# Nanobody variants against a cyprinoid pyrin domain-containing protein

The starting design is a 118-residue nanobody (VHH) that sits against a largely helical surface of a pyrin domain-containing protein from Cyprinoidei. All structures and binding effects described here are computed predictions, and none is an experimental measurement.

Target sequence: MGIFSLILLVNSLKELLEAELKEFQWHLQKDHECISKSDMEKQNRVKTVDKIMACFRPEEAVKITVDILRKMNQNNLAEQLENKHKKGNV

Starting design: EVQLVESGGGVVQPGGSLRLSCAASGFTLSDYLMAWYRQAAGIERELIASIYGEHTRLYVDSVKGRFTISRDNSENTMYLQMNSLRAEDTGLYYCARNREYSPYFDYWGQGTLVTVSS

The predicted pose of the binder on its target:
């Protein structure tokens, strides 16, 4: 269900420190043309989620988040997110 | 202290409309993922709509196109506009706040009753 994917996305970004959020945002704008450099400038977690949801369907947004977390070596968080998504999503 | 207070429920005919309100205090509503749930007699609560950030609004299929979730940040209040109401929409409607680091919701209102009957 898309709402569950949104809940997972929101809570995963809350796990990131401010410096980690900036690294996440850098990967996001580098990897996806729908999201520009200016879109991510000085954005907080709430606005980052809003941008992601404007560009991607909820299920895709979680998958993208897992991919970026792995690029950042946040492998435990990536695995937790992926597992919760598989278990909760039907 | 965190509080959520629902209002706006009532009795309407099929095809009618209602607007529910959820007044929040003790926190800034726009910082959280917020949701509306409903519960018919003898059935588990059903998550029906969610709101996050400036543009993110999601609905379950059974209400999509008929219900609109919205928020007024200056009043710290969330709304659910319900149009084209059906008998199946009868139930107790709750607003809820998502708990940080959890798929669960930690604060709920008392509920407001919606009855759709001829």
């Amino acid at each position: 269900m898309g709402i569950f994917s949104l809940i997972l996305l929101v809570n995963s970004l809350k796990e990131l420190l401010e410096a980690e959020l900036k690294e996440f945002q850098w990967h996001l704008q580098k990897d996806h043309e729908c999201i520009s450099k200016s879109d991510m400038e000085k954005q907080n977690r709430v606005k980052t989620v809003d941008k992601i949801m404007a560009c991607f369907r909820p299920e895709e947004a979680v998958k993208i988040t897992v991919d970026i977390l792995r690029k950042m070596n946040q492998n435990n968080l990536a695995e937790q997110l992926e597992n919760k998504h598989k278990k909760g999503n039907v | 202290e965190v509080q959520l207070v629902e209002s706006g429920g009532g009795v309407v005919q099929p095809g009618g409309s209602l607007r529910l309100s959820c007044a929040a205090s003790g926190f800034t509503l726009s910082d959280y993922l917020m949701a509306w749930y409903r519960q018919a007699a003898g059935i588990e609560r059903e998550l029906i709509a969610s709101i996050y950030g400036e543009h993110t609004r999601l609905y379950v299929d059974s209400v999509k196109g008929r219900f609109t979730i919205s928020r007024d940040n200056s009043e710290n209040t969330m709304y659910l506009q319900m149009n084209s109401l059906r008998a199946e929409d009868t139930g107790l409607y709750y607003c809820a706040r998502n708990r940080e680091y959890s798929p669960y919701f930690d604060y709920w209102g008392q509920g407001t009753l919606v009855t759709v009957s001829s």

Numbering is sequential along each chain and follows no antibody scheme. Residues belong to the nanobody unless assigned to the target.

Leu33 of CDR1 rests on target Leu6 and Ile7, and framework Leu47 on target Ile3. CDR2 covers neighbouring hydrophobic residues and hydrogen-bonds to target Asp50, while CDR3 lies along target Ile7, Asn11, Lys14 and Glu15. Each variant is compared with its parent, the best design up to that point.

## 1. Position 33

With glutamine in place of Leu33, the modelled interaction gets much weaker. Leucine lies against target Leu6 and Ile7, whereas the variant has no reliable pose. A polar amide probably suits this hydrophobic patch poorly.

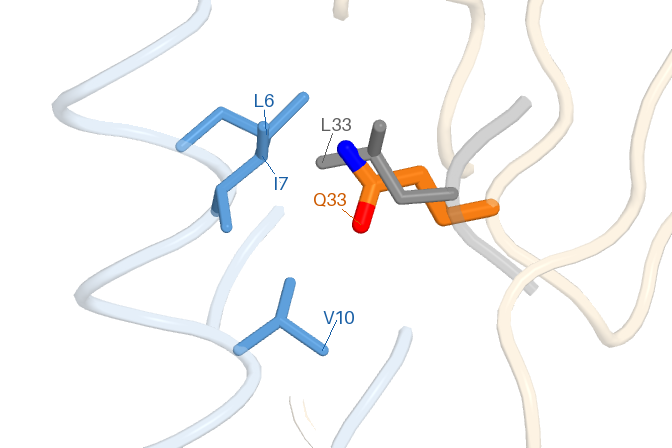
Glutamine (orange) in place of Leu33 (gray), with target Leu6, Ile7 and Val10 in blue. Only one of the repeated predictions is pictured each time, with dashes for its possible hydrogen bonds; a bond that most other predictions lack is treated as absent in the text.

## 2. Position 54

Glycine in place of Glu54 weakens the modelled interaction. Glu54 bonds to target Asp50 through its backbone, although the two carry like charges. Glycine removes that repulsion but leaves the pose uncertain, perhaps because it loosens CDR2.

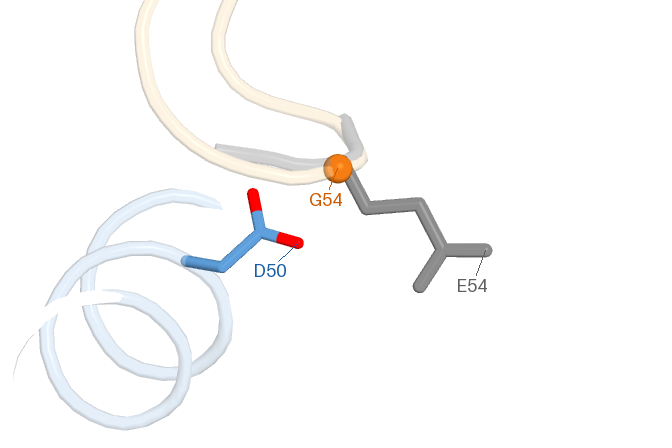
Glycine in place of Glu54, beside target Asp50.

## 3. Position 99

With glycine in place of Arg99 in CDR3, the modelled interaction gets stronger. Arginine only grazes target Asn11. The glycine backbone hydrogen-bonds to target Lys14, as Asn98 now does, while Tyr101 loses its contacts with target Asn11 and Lys14. Removing a bulky cation may let the loop settle near that lysine. This variant becomes the parent.

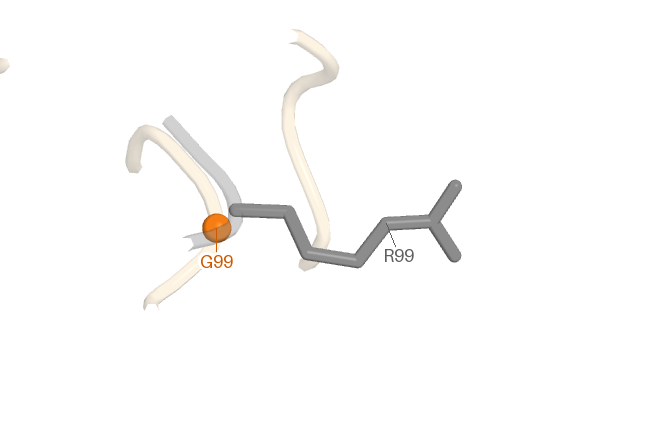
Glycine in place of Arg99, with no target residue close enough to draw.

## 4. Position 52

Threonine in place of Tyr52 gives a weaker modelled interaction. The CDR2 tyrosine covers target Val10, Val46 and Val49, whereas threonine meets target Leu6 and Val46. Reduced hydrophobic coverage seems to outweigh gains elsewhere, including a salt bridge from Asp31 to target Lys47.

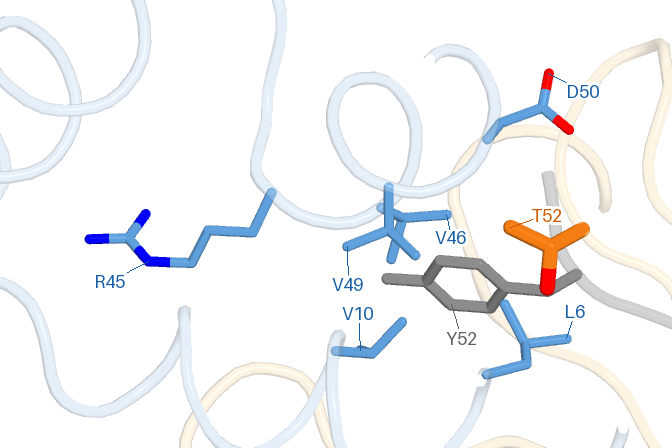
Threonine in place of Tyr52, among target Leu6, Val10, Val46 and Val49.

## 5. Position 98

Tyrosine in place of Asn98 leaves the modelled interaction about the same. A hydrogen bond to target Lys14 gives way to one with target Asn11, and the ring lies on target Ile7 and Val10. However, Phe105 and Leu33 lose their respective contacts with those two residues, so the changes may cancel. The swap is not kept.

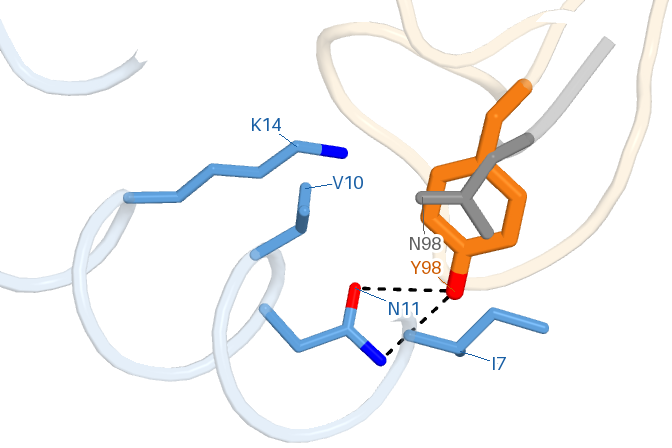
Tyrosine in place of Asn98, with target Ile7, Val10, Asn11 and Lys14.

## 6. Positions 50, 52, 58 and 59

This variant has aspartate in place of Ser50, asparagine in place of Tyr52, methionine in place of Leu58 and phenylalanine in place of Tyr59. Its modelled interaction is much weaker, and no dependable pose emerges. The original residues face a nonpolar surface that includes target Ile3, Leu6 and Val46. Burying aspartate and asparagine there is plausibly costly, though no swap is isolated.

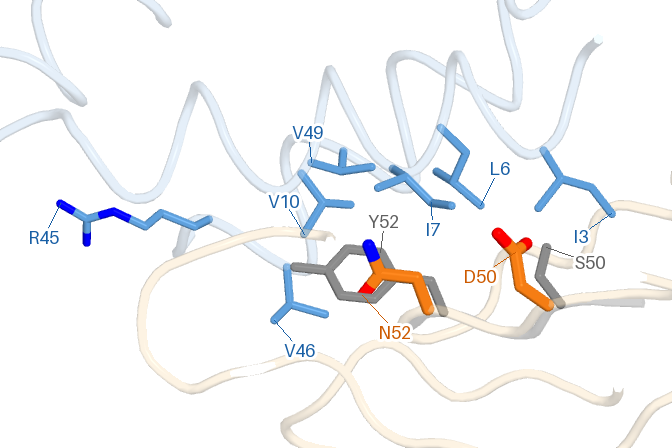
Asparagine in place of Tyr52 and aspartate in place of Ser50, laid onto the parent's pose near target Ile3, Leu6 and Val46.

## 7. Positions 53 and 56

Asparagine in place of Gly53, together with methionine in place of Thr56, sharply weakens the modelled interaction. Gly53 makes little contact, but Thr56 touches target Leu6 and Met53 and bonds to target Asp50 through both backbone and hydroxyl. Methionine lacks that hydroxyl, though either swap could explain why the variant cannot be placed confidently.

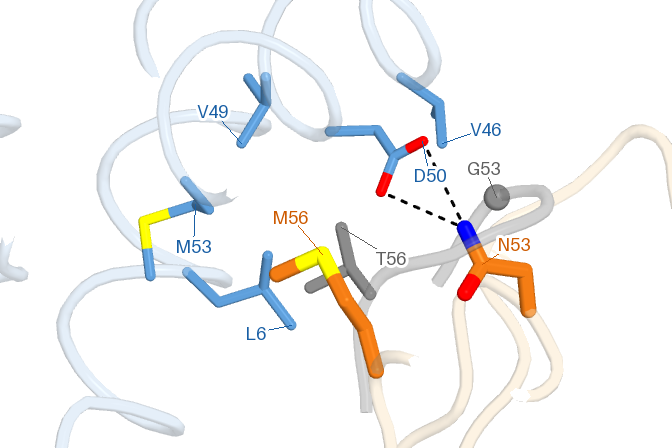
Methionine in place of Thr56 and asparagine in place of Gly53, near target Val46, Asp50 and Met53.

## 8. Positions 33, 54, 55 and 56

With isoleucine in place of Leu33, aspartate in place of Glu54, glutamate in place of His55 and leucine in place of Thr56, the modelled interaction gets far weaker. In the parent, residues 54 to 56 all hydrogen-bond to target Asp50. The variant has no settled pose, possibly because it adds an acid and removes a hydroxyl beside that carboxylate.

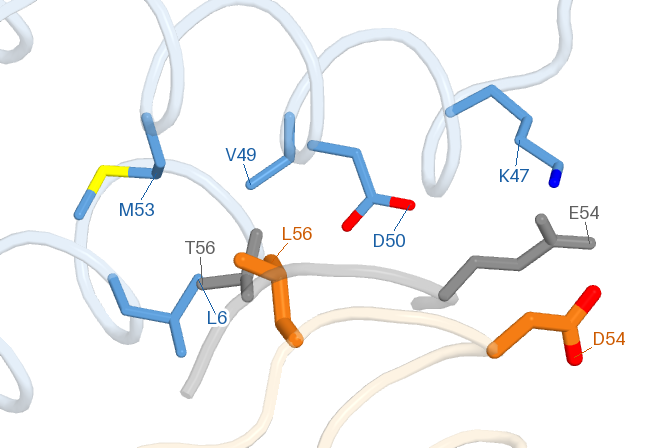
Leucine in place of Thr56 and aspartate in place of Glu54, near target Lys47, Asp50 and Met53.

## 9. Positions 55, 56, 99 and 103

Glutamate in place of His55 and leucine in place of Thr56 recur, now with glutamate in place of Gly99 and aspartate in place of Pro103. The modelled interaction weakens greatly. The swaps alter residues that bond to target Asp50 and Lys14, and the new pose is unreliable. The CDR2 pair shared with variant 8 is a likely but unproven cause.

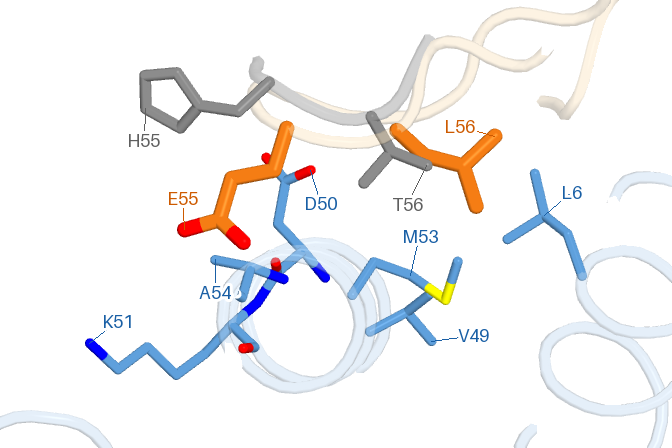
Leucine in place of Thr56 and glutamate in place of His55, laid onto the parent's pose near target Asp50, Met53 and Ala54.

## 10. Position 53

Tyrosine in place of Gly53 makes the modelled interaction much weaker. Glycine only brushes target Val46 and Asp50, whereas the ring presses on both and on target Lys47, and Leu33 loses touch with target Val10. The added contact may come at the cost of a strained or displaced loop.

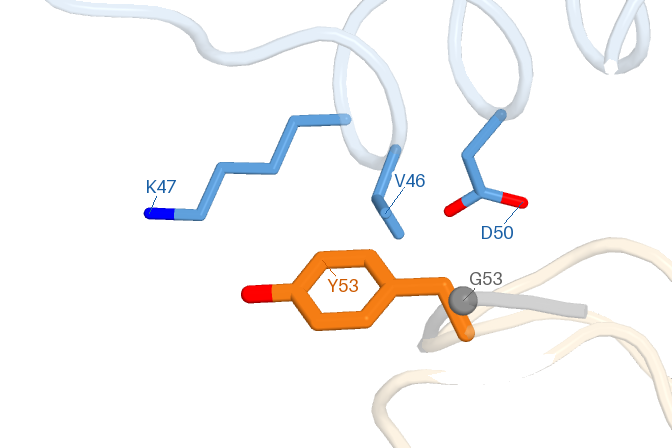
Tyrosine in place of Gly53, with target Val46, Lys47 and Asp50.

## 11. Position 53

With aspartate in place of Gly53, the modelled interaction is again far weaker, and no trustworthy pose results. Repulsion from target Asp50 may contribute, but the result with neutral tyrosine suggests a broader intolerance of side chains here.

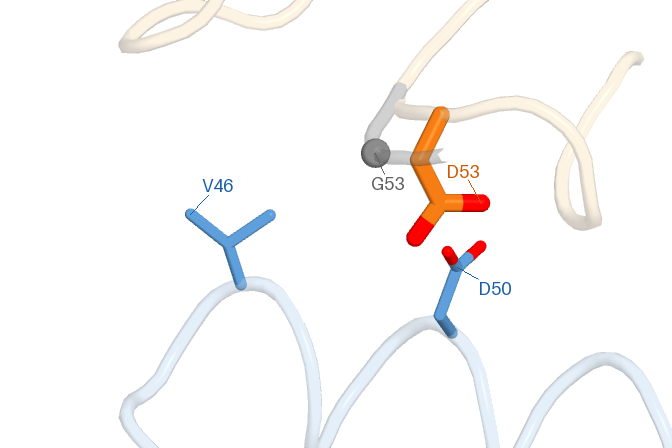
Aspartate in place of Gly53, laid onto the parent's pose beside target Val46 and Asp50.

## 12. Positions 55, 99, 102 and 103

This variant carries arginine in place of His55, serine in place of Gly99, glycine in place of Ser102 and aspartate in place of Pro103. The modelled interaction is essentially unchanged. Positions 55 and 99 keep their backbone bonds to target Asp50 and Lys14, respectively. Formerly peripheral, positions 102 and 103 now bond to target Asn11, and Asp103 forms a salt bridge with target Lys84. These additions bring no clear predicted gain, and the parent stays.

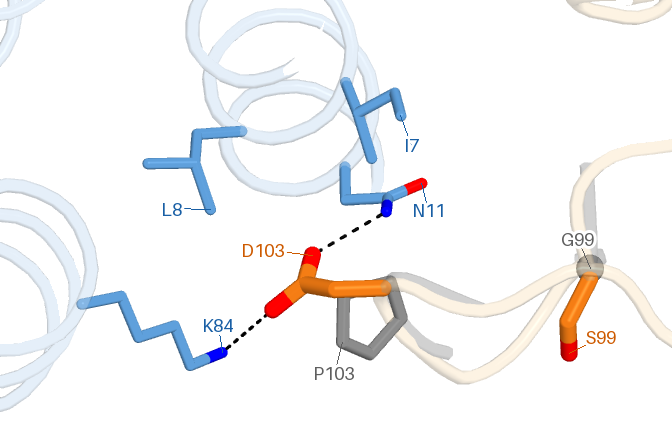
Aspartate in place of Pro103 and serine in place of Gly99, with target Leu8, Asn11 and Lys84.

## 13. Position 53

Phenylalanine in place of Gly53 greatly weakens the modelled interaction and leaves the pose undetermined. Nonpolar, polar and charged replacements thus fare alike. The turn beside target Val46 and Asp50 probably needs glycine's small size or unusual backbone freedom.

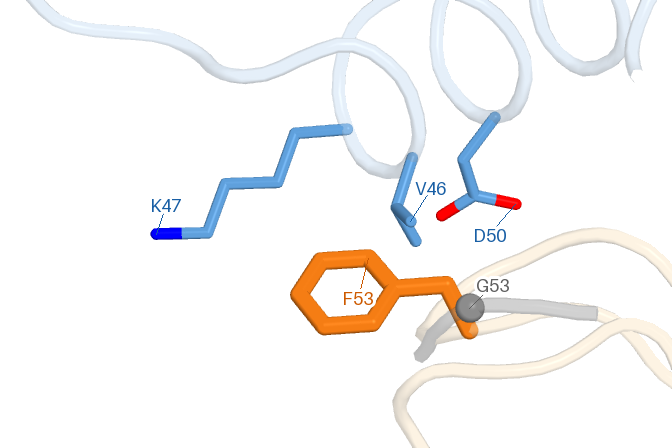
Phenylalanine in place of Gly53, near target Val46, Lys47 and Asp50.

## 14. Positions 33, 52, 54 and 102

Tyrosine in place of Leu33, isoleucine in place of Tyr52, histidine in place of Glu54 and threonine in place of Ser102 together weaken the modelled interaction. Positions 33 and 54 keep their contacts, position 52 trades target Val10 for Leu6, and Thr102 gains a backbone bond to target Lys14. Phe105 leaves target Ile7, but the contacts point to no single cause.

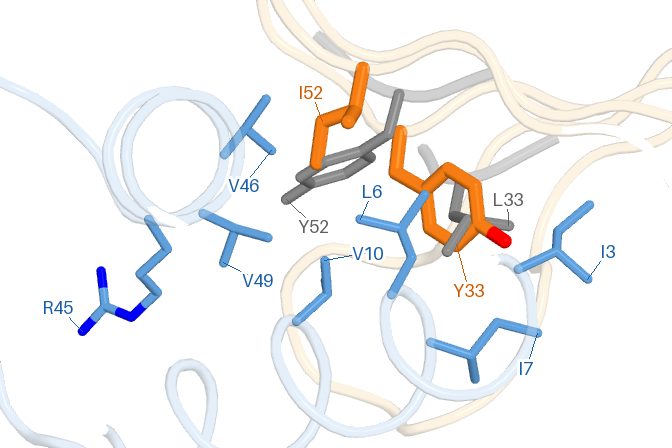
Isoleucine in place of Tyr52 and tyrosine in place of Leu33, with target Leu6, Ile7, Val10 and Val46.

## 15. Position 56

Histidine in place of Thr56 yields a much weaker modelled interaction, without a credible pose. Threonine offers a hydroxyl to target Asp50 and a compact nonpolar surface to target Leu6 and Met53. Histidine probably cannot fill both roles, and the same may hold for the methionine and leucine tried in combinations.

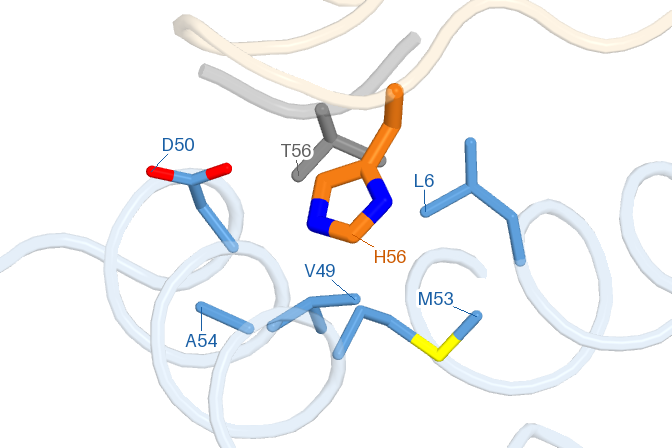
Histidine in place of Thr56, near target Leu6, Asp50 and Met53.

## 16. Positions 52 and 100

With isoleucine in place of Tyr52 and tyrosine in place of Glu100, the modelled interaction gets stronger. Ile52 gives up target Val10 and fits against target Leu6, Val46 and Val49, the last of which threonine misses. Position 100 hardly touches target Lys14 before or after. Isoleucine looks the likelier contributor, but it also appears in variant 14, so the credit is uncertain. Both swaps pass into the new parent.

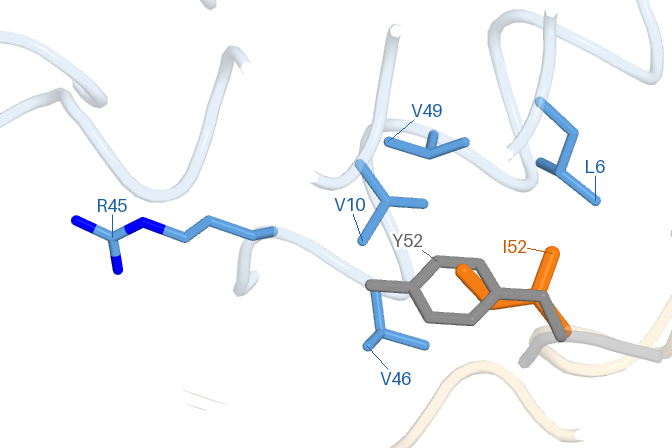
Isoleucine in place of Tyr52, among target Leu6, Val10, Val46 and Val49.

## 17. Positions 33, 58, 98 and 100

This variant has phenylalanine in place of Leu33, methionine in place of Leu58, leucine in place of Asn98 and glutamate in place of Tyr100. The modelled interaction becomes much stronger.

Position 98 exchanges its hydrogen bond to target Lys14 for packing against target Ile7 and Val10. Phe33 retains target Leu6 and Ile7 but not Val10, and Met58 retains target Gly2 and Leu6 but not Ile3. Asp31 gains a backbone bond to target Asn44 and a salt bridge with target Lys47. A closer hydrophobic fit is a plausible explanation, although no swap can be credited alone. The variant becomes the parent.

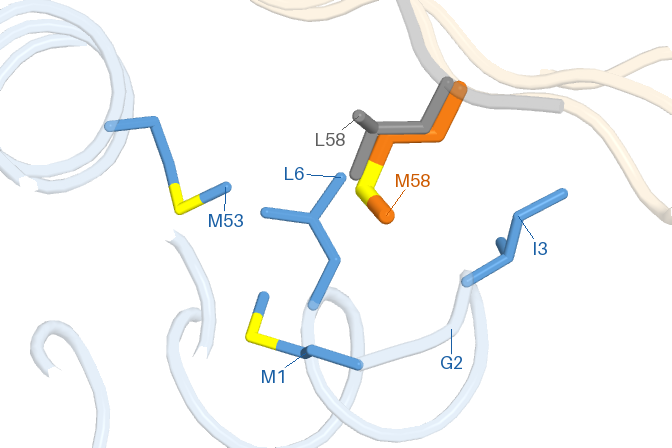
Methionine in place of Leu58, with target Gly2, Ile3, Leu6 and Met53.

## 18. Positions 33, 55, 58 and 100

Leucine in place of Phe33, arginine in place of His55, aspartate in place of Met58 and aspartate in place of Glu100 make the modelled interaction far weaker. Leu33 still meets target Leu6 and Ile7, but Arg55 loses histidine's hydrogen bonds to target Asp50, and Asp31 loses its recent contacts. Position 58 shifts from target Gly2 and Leu6 to target Ile3. Since variant 12 tolerates Arg55, the charge of Asp58 on a nonpolar surface is a reasonable suspect.

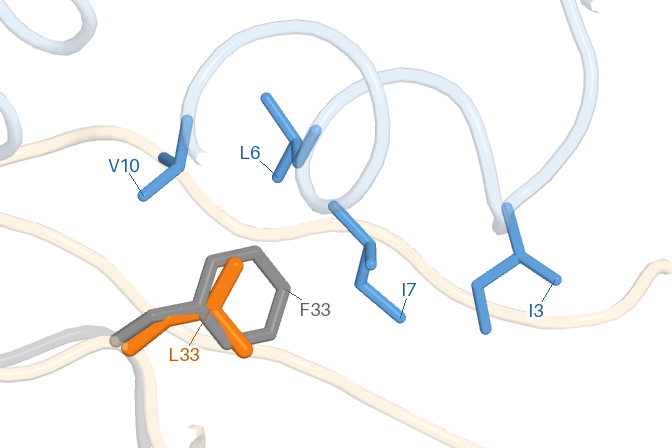
Leucine in place of Phe33, with target Ile3, Leu6, Ile7 and Val10.

## The final design and the target's preferences

Variant 17 is the best overall, with a confidently predicted interface and a much stronger modelled interaction than the starting design. It carries Phe33, Ile52, Met58, Leu98 and Gly99 as its changes.

Final sequence: EVQLVESGGGVVQPGGSLRLSCAASGFTLSDYFMAWYRQAAGIERELIASIIGEHTRMYVDSVKGRFTISRDNSENTMYLQMNSLRAEDTGLYYCARLGEYSPYFDYWGQGTLVTVSS

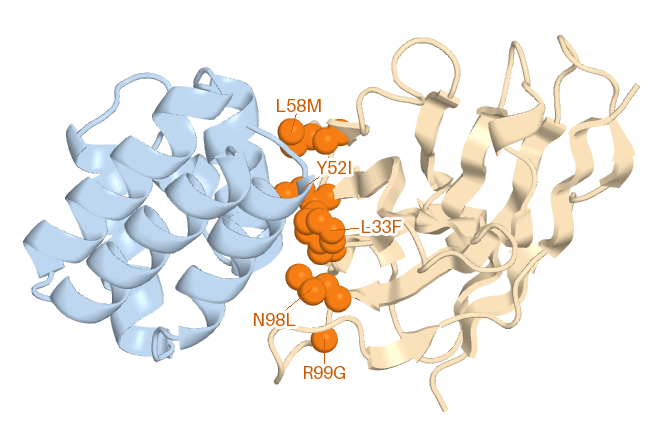
The final complex, with the target pale blue, the nanobody pale orange and the side chains that differ from the start as orange spheres.

The predictions favor a hydrophobic core beside a closely fitted polar turn. Nonpolar side chains at positions 33, 52, 58 and 98, supported by Leu47 and Phe105, cover target Ile3, Leu6, Ile7, Val10, Val46 and Val49. Residues 54 to 56 hold target Asp50 mainly through their backbone, with glycine favored at 53 and threonine at 56. At the edges, glycine is preferred to arginine at 99, the CDR3 backbone bonds to target Asn11 and Lys14, and Asp31 pairs with target Lys47.

The predictions argue against replacing Gly53 or Thr56, and against glycine at 54, glutamine at 33 and small polar residues at 52. On the less direct evidence of combined swaps, they also disfavor acids at 50, 55 and 58.